# Antibody Fv mutants against UPF0235 protein CL505_02735

The target was UPF0235 protein CL505_02735 from Actinomycetota.

Target sequence: MPPPEPFRFPVRIRPRARSEHVGGTWGPDGVLLAAVQAPAVDGKANKAVLRALATALEISRRNLRIVGGERSRDKLVEVADPPVDMSERLGQLLSI

Starting Fv, numbered sequentially along each chain: VH: QVQLQQSGPRLVRPSQTLSLTCAISGDSITNDGRIWSWIRQSPSRGLEWLGRTLFIPGWKNDYAVSVKSRITVNPDTSRNQFTLQLNSVTPEDTALYYCARADYFNKAFDIWGQGTLVTVSS VL: QSALTQPASVSGSPGQSITISCTGTSSDFRNLEGVSWYQQHPDKAPKVLLYEDSRRPSGVSSRFSGSKSGNTASLTISGLQAEDQADYHCSSISFKIAMVFGGGTKLTVL

This is the structural model for those sequences.
């Protein structure tokens, strides 16, 4: 049986935030906002973002990766083997 | 090689709808991280971003406030193209119209169409 | 009236450095984000020179450099050449605005 298709979603990073937070939207496209304390030095902020997303979405960190925008505040994140309620989990975060 | 080829009428009468098409070759309109925009240029206003469509899991459209009530940008996945419709035109809409691709992540317009000079006149 | 103001024209001699400014004129552009710069020769479509304030695409000369501070971004062209005579446009984004261009600057190489 083929594996379930990966789930992809955009995220906007706010580096150097006072506290870590995943929720709400950025910009006219309503993209998920992820605030991290790490600076916008690409390796550190990226690791912090993936950890924060894994926690907020209740998904294993190993199933998340950045597939676009590695050096950008605008990123595309991919979830391997997404849970069946992936869209609902994302939607709840967008509503915060 | 990515190319954007524009087509559409070059003369439009006031109060009519301006319609232009941008055909994409060498790329897919549904590739993640692509922004498909319409931009116009006139001596009095310079470059003016009008609106866009993008597929970033799901179609999203955004329009400049100055034209938001009159503009539609539509993707056509079956023909790998996107269109501009600008309703109720006036002579102030006379301009050189470009379609352009931007990278979602860096916002840069790296591929432009050849341009279509549209005159709005009686 | 553009939300981004550029000087209408600048000039320089071959070998000199020149700088073109791009300044936000509204509260939406108090801190510019995602600044790009485009070069446009007569009768040609614009070509991207810089994006994300200062990054160069592959194939763009290191003579083009960019900076940004607050509401102002700058394009600097060092070692000015005759081929640099063109129009130059800046662009930026904000929380509410997906894209806006500046009014453009005509560079004359003397």
């Amino acid at each position: 049986m083929p594996p379930p298709e990966p789930f992809r979603f955009p995220v906007r990073i706010r580096p150097r935030a006072r506290s870590e937070h995943v929720g709400g939207t950025w910009g006219p496209d309503g993209v998920l906002l992820a605030a991290v304390q790490a600076p916008a030095v690409d390796g550190k902020a990226n690791k912090a973002v993936l950890r924060a997303l894994a926690t907020a979405l209740e998904i294993s960190r190993r199933n998340l990766r950045i597939v676009g925008g590695e050096r950008s505040r605008d990123k595309l994140v991919e979830v391997a083997d997404p849970p069946v309620d992936m869209s609902e989990r994302l939607g709840q975060l967008l509503s915060i | 090689q990515v190319q954007l080829q524009q087509s559409g009428p070059r003369l439009v009468r006031p109060s009519q709808t301006l319609s232009l098409t941008c055909a994409i070759s060498g790329d897919s309109i549904t590739n993640d991280g692509r922004i498909w925009s319409w931009i116009r240029q006139s001596p009095s206003r310079g470059l003016e971003w009008l609106g866009r469509t993008l597929f970033i899991p799901g179609w999203k459209n955004d329009y400049a406030v100055s034209v938001k009530s009159r503009i539609t940008v539509n993707p056509d996945t079956s023909r790998n193209q996107f269109t501009l419709q600008l309703n109720s035109v006036t002579p102030e809409d006379t301009a050189l119209y470009y379609c352009a691709r931007a990278d979602y992540f860096n916002k840069a317009f790296d591929i432009w169409g050849q341009g279509t000079l549209v005159t709005v006149s009686s | 009236q553009s939300a981004l103001t550029q000087p209408a024209s600048v000039s320089g001699s071959p070998g000199q450095s020149i700088t073109i400014s791009c300044t936000g004129t509204s509260s939406d552009f108090r801190n510019l984000e995602g600044v790009s710069w485009y070069q446009q020769h007569p009768d040609k479509a614009p070509k991207v020179l810089l994006y994300e304030d200062s990054r160069r695409p592959s194939g763009v000369s290191s003579r083009f450099s960019g900076s940004k501070s607050g509401n102002t971004a700058s394009l600097t062209i060092s070692g000015l050449q005759a081929e640099d005579q063109a129009d130059y446009h800046c662009s930026s984004i904000s929380f509410k605005i997906a894209m806006v261009f500046g009014g453009g600057t005509k560079l004359t190489v003397l």

All structures and binding outcomes described here were predicted by computation, not measured.

1. Heavy Asp32 was mutated to Gln and heavy Lys60 to Asn. In the starting Fv, the first parent, Asp32 formed a salt bridge with target Arg8 and touched target Leu76, while Lys60 lay against target Asp29. The mutant was predicted to bind far worse and was dropped. It could not be placed reliably on the target, possibly because two complementary charges were gone.

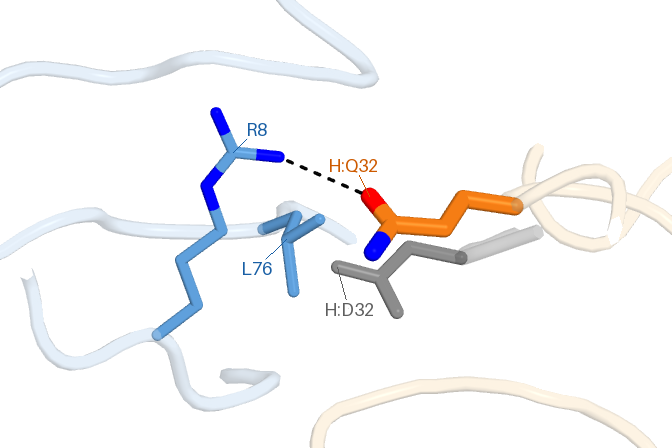
Heavy Asp32 to Gln beside target Arg8 and Leu76, with the old side chain gray, the new one orange and target residues blue. Dashes in these pictures mark polar contacts in a single prediction; the text goes by what most predictions agree on, which may be fewer bonds.

2. Heavy Leu54, which grazed target Asp29, became Lys, and light Phe95, which rested on target Trp26, became Asp. Predicted binding was greatly reduced, and the parent stayed. No dependable complex emerged; either new charge may have been poorly accommodated at a formerly hydrophobic position.

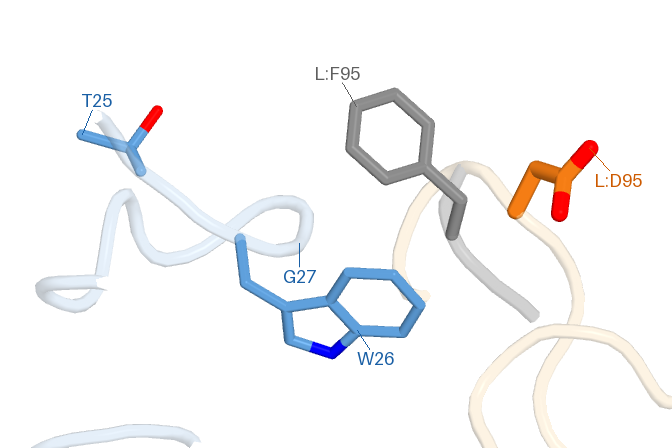
Light Phe95 to Asp, overlaid on the parent's pose near target Trp26.

3. Heavy Pro57 to Glu was paired with light Gly34 to Asn. The proline touched target Arg8, and the glycine had no stable contact. This mutant came out far ahead in the prediction and became the parent. Glu57 stayed against Arg8, and Asn34 hydrogen-bonded to target Arg12. Light Glu33 gained a salt bridge to target Arg73 and light Ile93 met target Trp26, although heavy Asp32 loosened its hold. Both polar side chains plausibly suited the nearby arginines, but their contributions could not be separated.

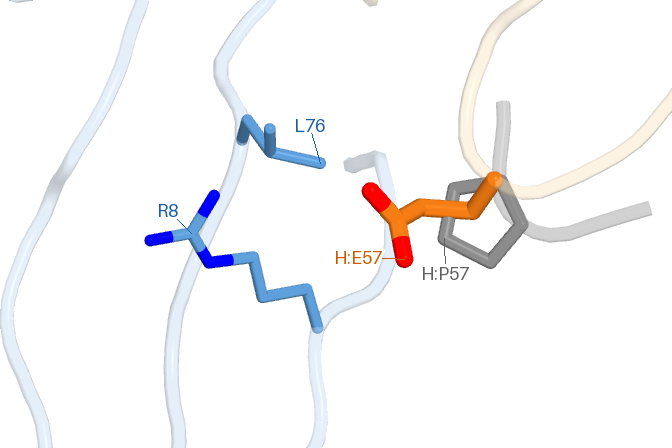
Heavy Pro57 to Glu beside target Arg8 and Leu76.

4. Heavy Glu57, next to target Arg8, was changed to Met, and light Asn34, bonded to target Arg12, to Ser. The pair was expected to reduce affinity and was not kept. Met57 spread over target Phe7 through Pro10 and Leu90, but Ser34 made no lasting contact and light Ile93 left target Trp26. The light-chain losses may have outweighed the added packing.

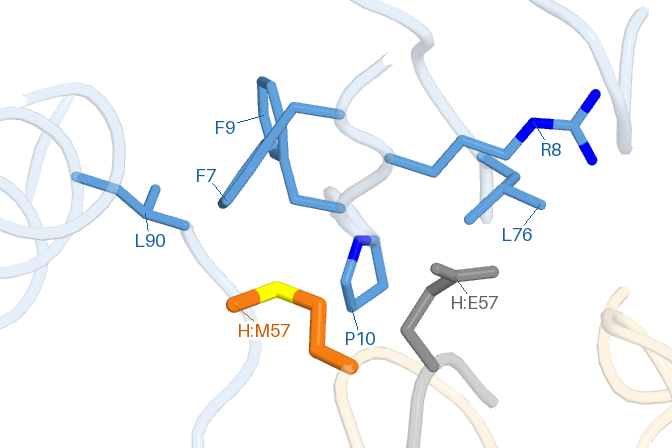
Heavy Glu57 to Met among target Phe7, Arg8, Phe9, Pro10 and Leu90.

5. Heavy Asp32, now only brushing target Leu76, became Gly, and heavy Lys60, against target Asp29, became Gln. The mutant fell far behind the parent in the prediction and had no well-defined binding mode. A more flexible CDR-H1 or lost attraction to Asp29 could have been responsible.

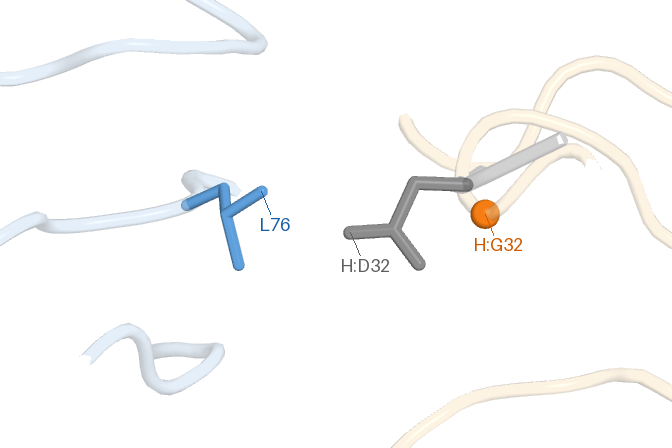
Heavy Asp32 to Gly, overlaid on the parent's pose near target Leu76.

6. Heavy Tyr104 to Val and light Asn34 to Gln altered residues contacting target Asp74 and Arg12, respectively. Predicted binding dropped sharply, so neither was retained. With no reliable structure the cause was uncertain, though valine offers less surface and glutamine may have been too long for the hydrogen bond.

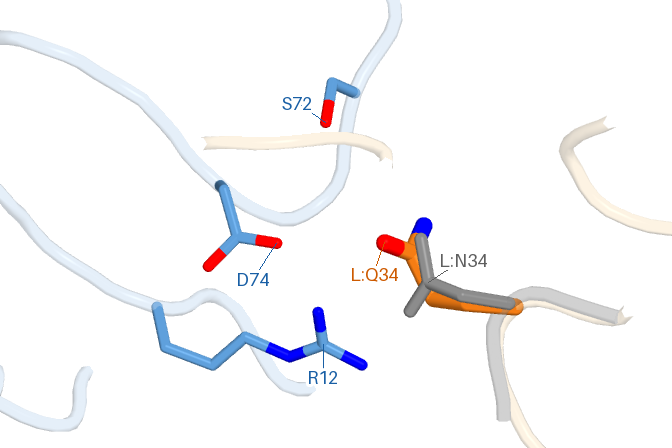
Light Asn34 to Gln, overlaid on the parent's pose near target Arg12, Ser72 and Asp74.

7. Heavy Asp32, at the edge of target Leu76, was replaced by Phe, and heavy Arg52, salt-bridged to target Asp29, by Asn. The mutant was predicted to bind much worse and was discarded. Its position on the target was unresolved. Losing the salt bridge was a plausible cause, as was the bulk of phenylalanine.

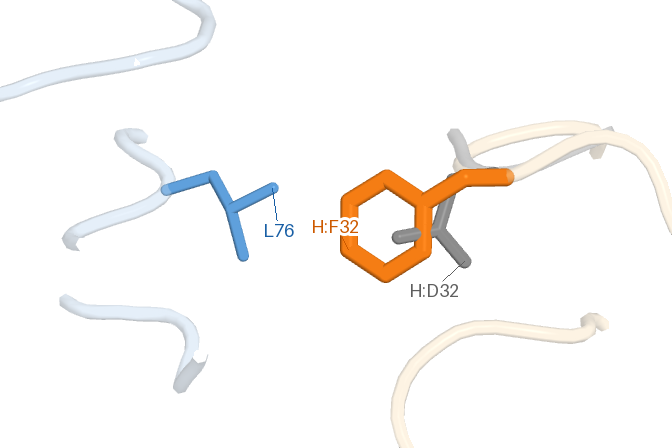
Heavy Asp32 to Phe beside target Leu76.

8. Heavy Gly33 and light Phe95 both became Lys. The glycine had no regular partner, while Phe95 lay on target Trp26 and shared a backbone hydrogen bond with target Gly27. Predicted binding improved, making this the parent. Lys33 hydrogen-bonded to the backbone of target Val67, Lys95 preserved both earlier contacts, and heavy Asp32 regained target Arg8 and Leu76. Firmer anchoring of CDR-H1 may explain the gain, although neither mutation was tested alone.

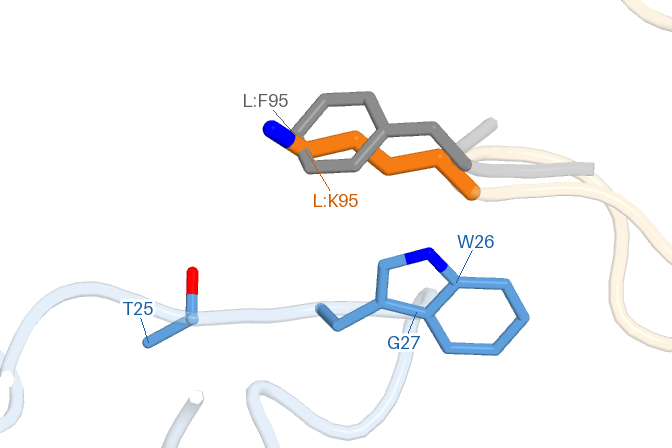
Light Phe95 to Lys beside target Thr25, Trp26 and Gly27.

9. Heavy Arg52, the partner of target Asp29, was mutated to His, and heavy Phe105 to Leu. Phe105 covered target Gly68, Gly69, Asp74, Lys75 and Leu76, and its backbone bonded to target Ser72. The mutant came out far behind in the prediction and was set aside. His52 made only a hydrogen bond to Asp29, Leu105 reached just Gly68, Asp74 and Lys75, and heavy Lys107 lost its salt bridge to Asp74. Weaker charge pairing and poorer packing probably contributed.

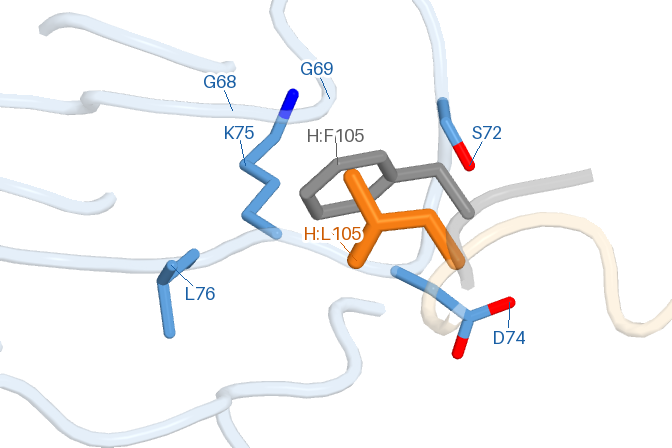
Heavy Phe105 to Leu among target Gly68, Gly69, Ser72 and Asp74 through Leu76.

10. Heavy Glu57, by now against target Phe7, became Met, and light Lys95, on target Trp26 and Gly27, became Glu. These mutations were expected to enhance affinity and were carried forward. Met57 nestled against target Phe7, Phe9 and Leu90, and Glu95 kept Trp26 but lost the Gly27 bond. Methionine likely suited this hydrophobic patch, suggesting that light Ser34 had been the liability in mutant 4, though Glu95 may also have helped here.

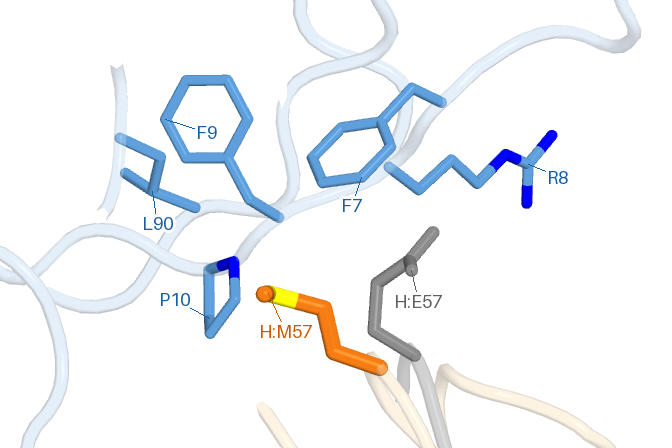
Heavy Glu57 to Met beside target Phe7, Phe9 and Leu90.

11. Heavy Phe105, seated between target Gly68 and Leu76, was changed to Trp, and light Ile97, which skimmed target Pro28, to Leu. Predicted binding was much reduced, and the parent stood. Leu97 settled against Pro28 and Trp105 bonded to the backbone of target Asp74, but the salt bridges from heavy Lys107 to Asp74 and from light Glu33 to target Arg12 disappeared. The larger ring may have displaced these pairs.

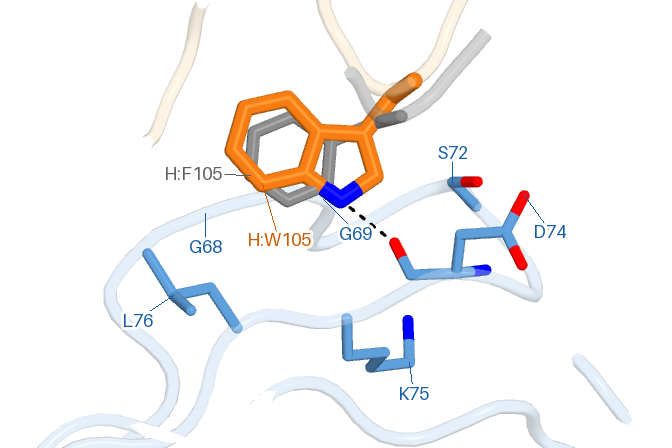
Heavy Phe105 to Trp among target Gly68, Gly69, Ser72 and Asp74 through Leu76.

12. Heavy Arg52 to Gly was combined with heavy Phe105 to Leu, at the salt bridge to target Asp29 and the patch around target Gly68. The mutant was predicted to bind far worse and was rejected. It gave no trustworthy complex but, like mutant 9, suggested that at least one of these side chains was important.

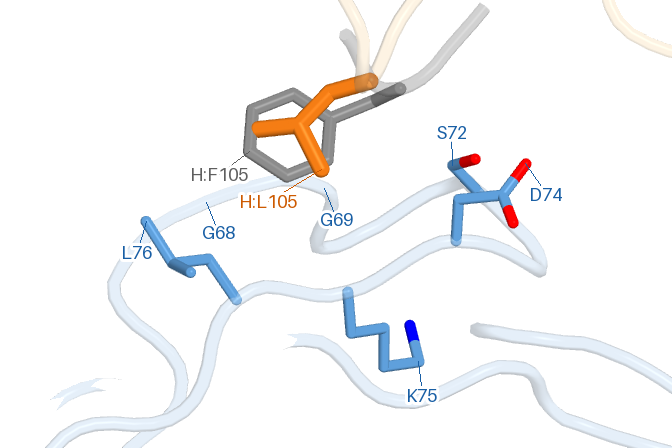
Heavy Phe105 to Leu, overlaid on the parent's pose near target Gly68, Gly69 and Asp74 through Leu76.

13. Light Glu95, on target Trp26, became Thr, and light Lys96, scarcely reaching target Pro28, became Tyr. Predicted binding was essentially unchanged, and the parent was kept. Thr95 still touched Trp26, while Tyr96 found no stable partner. Light Glu33 lost target Arg73 and light Asn34 lost target Arg12, so those bonds were apparently dispensable or offset by new packing of heavy Met57 on target Pro10.

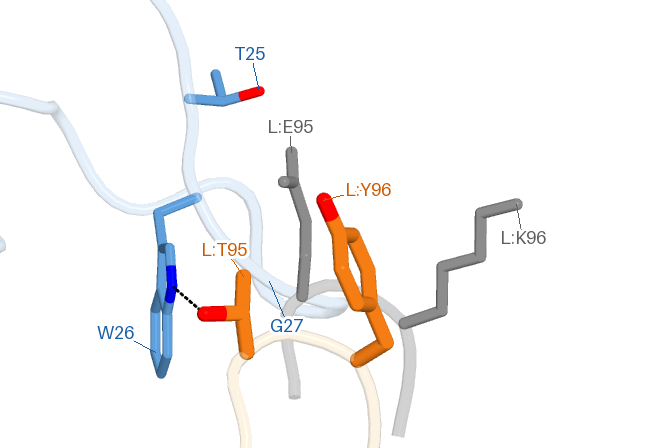
Light Glu95 to Thr and Lys96 to Tyr, with target Thr25, Trp26 and Gly27.

14. Heavy Asp32, engaged with target Arg8 and Leu76, was mutated to Arg, and heavy Tyr104, now on target Pro10, to Phe. The pair was expected to reduce affinity greatly and was dropped. Phe104 held Pro10, but Arg32 hardly reached Arg8, and heavy Phe105 lost its bond to target Ser72. Replacing a salt bridge with like charges was the likelier cause.

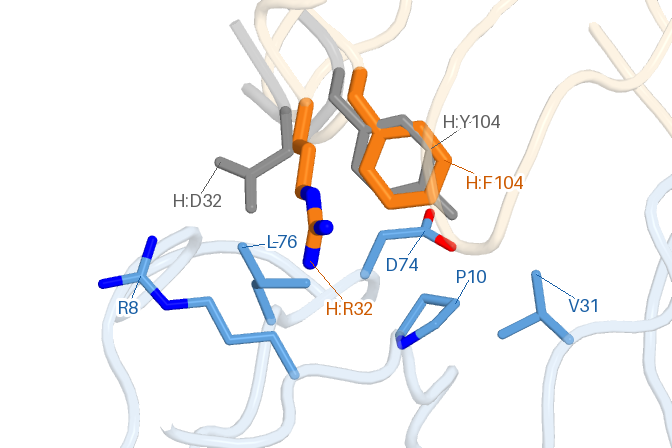
Heavy Asp32 to Arg and Tyr104 to Phe, with target Arg8, Pro10 and Leu76.

15. Heavy Met57, against target Phe7, Phe9 and Leu90, became Val, and light Glu95, on target Trp26, became Thr. This mutant came out behind the parent in the prediction. Val57 reached only Phe9, whereas Thr95 kept Trp26 and added hydrogen bonds to target Gly27. Since threonine appeared tolerated in mutant 13, valine's shorter reach probably explained the loss.

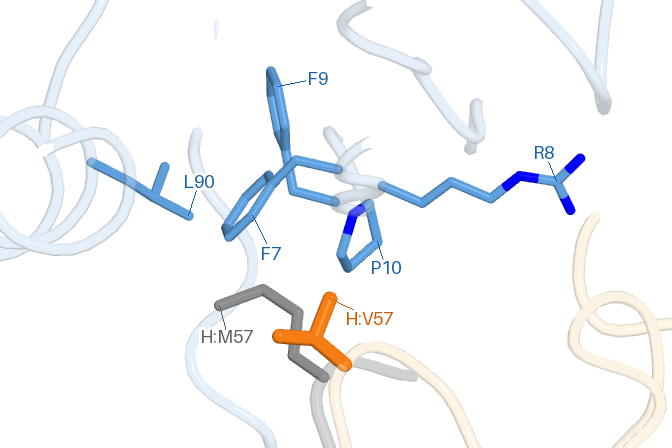
Heavy Met57 to Val beside target Phe7, Phe9 and Leu90.

16. Heavy Arg34, which had no persistent target contact, was changed to Ile, and light Ile93, against target Trp26, to Thr. The prediction was about level, and the parent remained. Neither new residue engaged the target steadily, and light Asn34 again lost its bond to target Arg12. The lost contacts may have been minor, or balanced by gains at target Pro10 and Gly27.

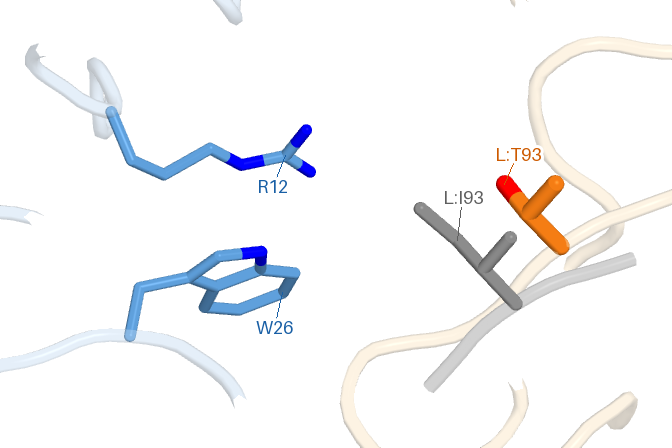
Light Ile93 to Thr near target Arg12 and Trp26.

Mutant 10 was the best overall and was predicted to bind far better than the starting Fv, with a confidently modelled interface. It carried heavy Gly33 to Lys, heavy Pro57 to Met, light Gly34 to Asn and light Phe95 to Glu.

Final sequence: VH: QVQLQQSGPRLVRPSQTLSLTCAISGDSITNDKRIWSWIRQSPSRGLEWLGRTLFIMGWKNDYAVSVKSRITVNPDTSRNQFTLQLNSVTPEDTALYYCARADYFNKAFDIWGQGTLVTVSS VL: QSALTQPASVSGSPGQSITISCTGTSSDFRNLENVSWYQQHPDKAPKVLLYEDSRRPSGVSSRFSGSKSGNTASLTISGLQAEDQADYHCSSISEKIAMVFGGGTKLTVL

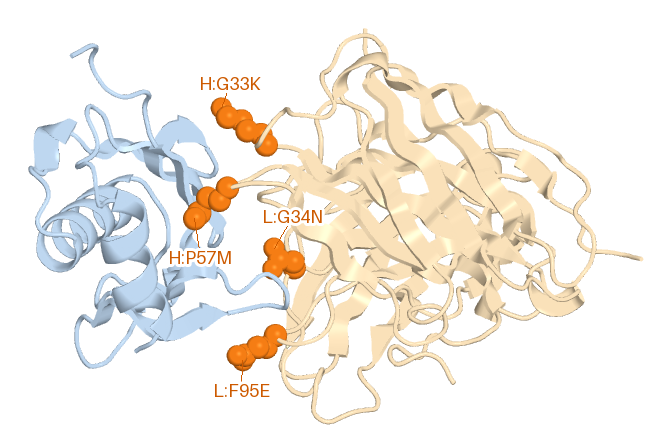
The final complex, with the target pale blue, the Fv pale orange and side chains that differ from the start as orange spheres.

Although paired mutations left individual roles uncertain, the predictions favored two packing sites: heavy Phe105 over target Gly68, Gly69 and Asp74 through Leu76, and a long hydrophobic side chain at heavy 57 against target Phe7, Phe9 and Leu90. Around them they favored complementary charges, with heavy Asp32, Arg52 and Lys107 facing target Arg8, Asp29 and Asp74, respectively, and light Glu33 facing target Arg12. Heavy Lys33 near the target Val67 backbone and light Asn34 near Arg12 accompanied predicted gains. Light 95 was more permissive, touching target Trp26 as Phe, Lys, Glu or Thr.

The predictions disfavored mutants that replaced heavy Asp32, Arg52 or Lys60, made heavy 105 smaller or larger, shortened heavy Met57 to Val, exchanged light Asn34 for Ser or Gln, or combined heavy Lys54 with light Asp95.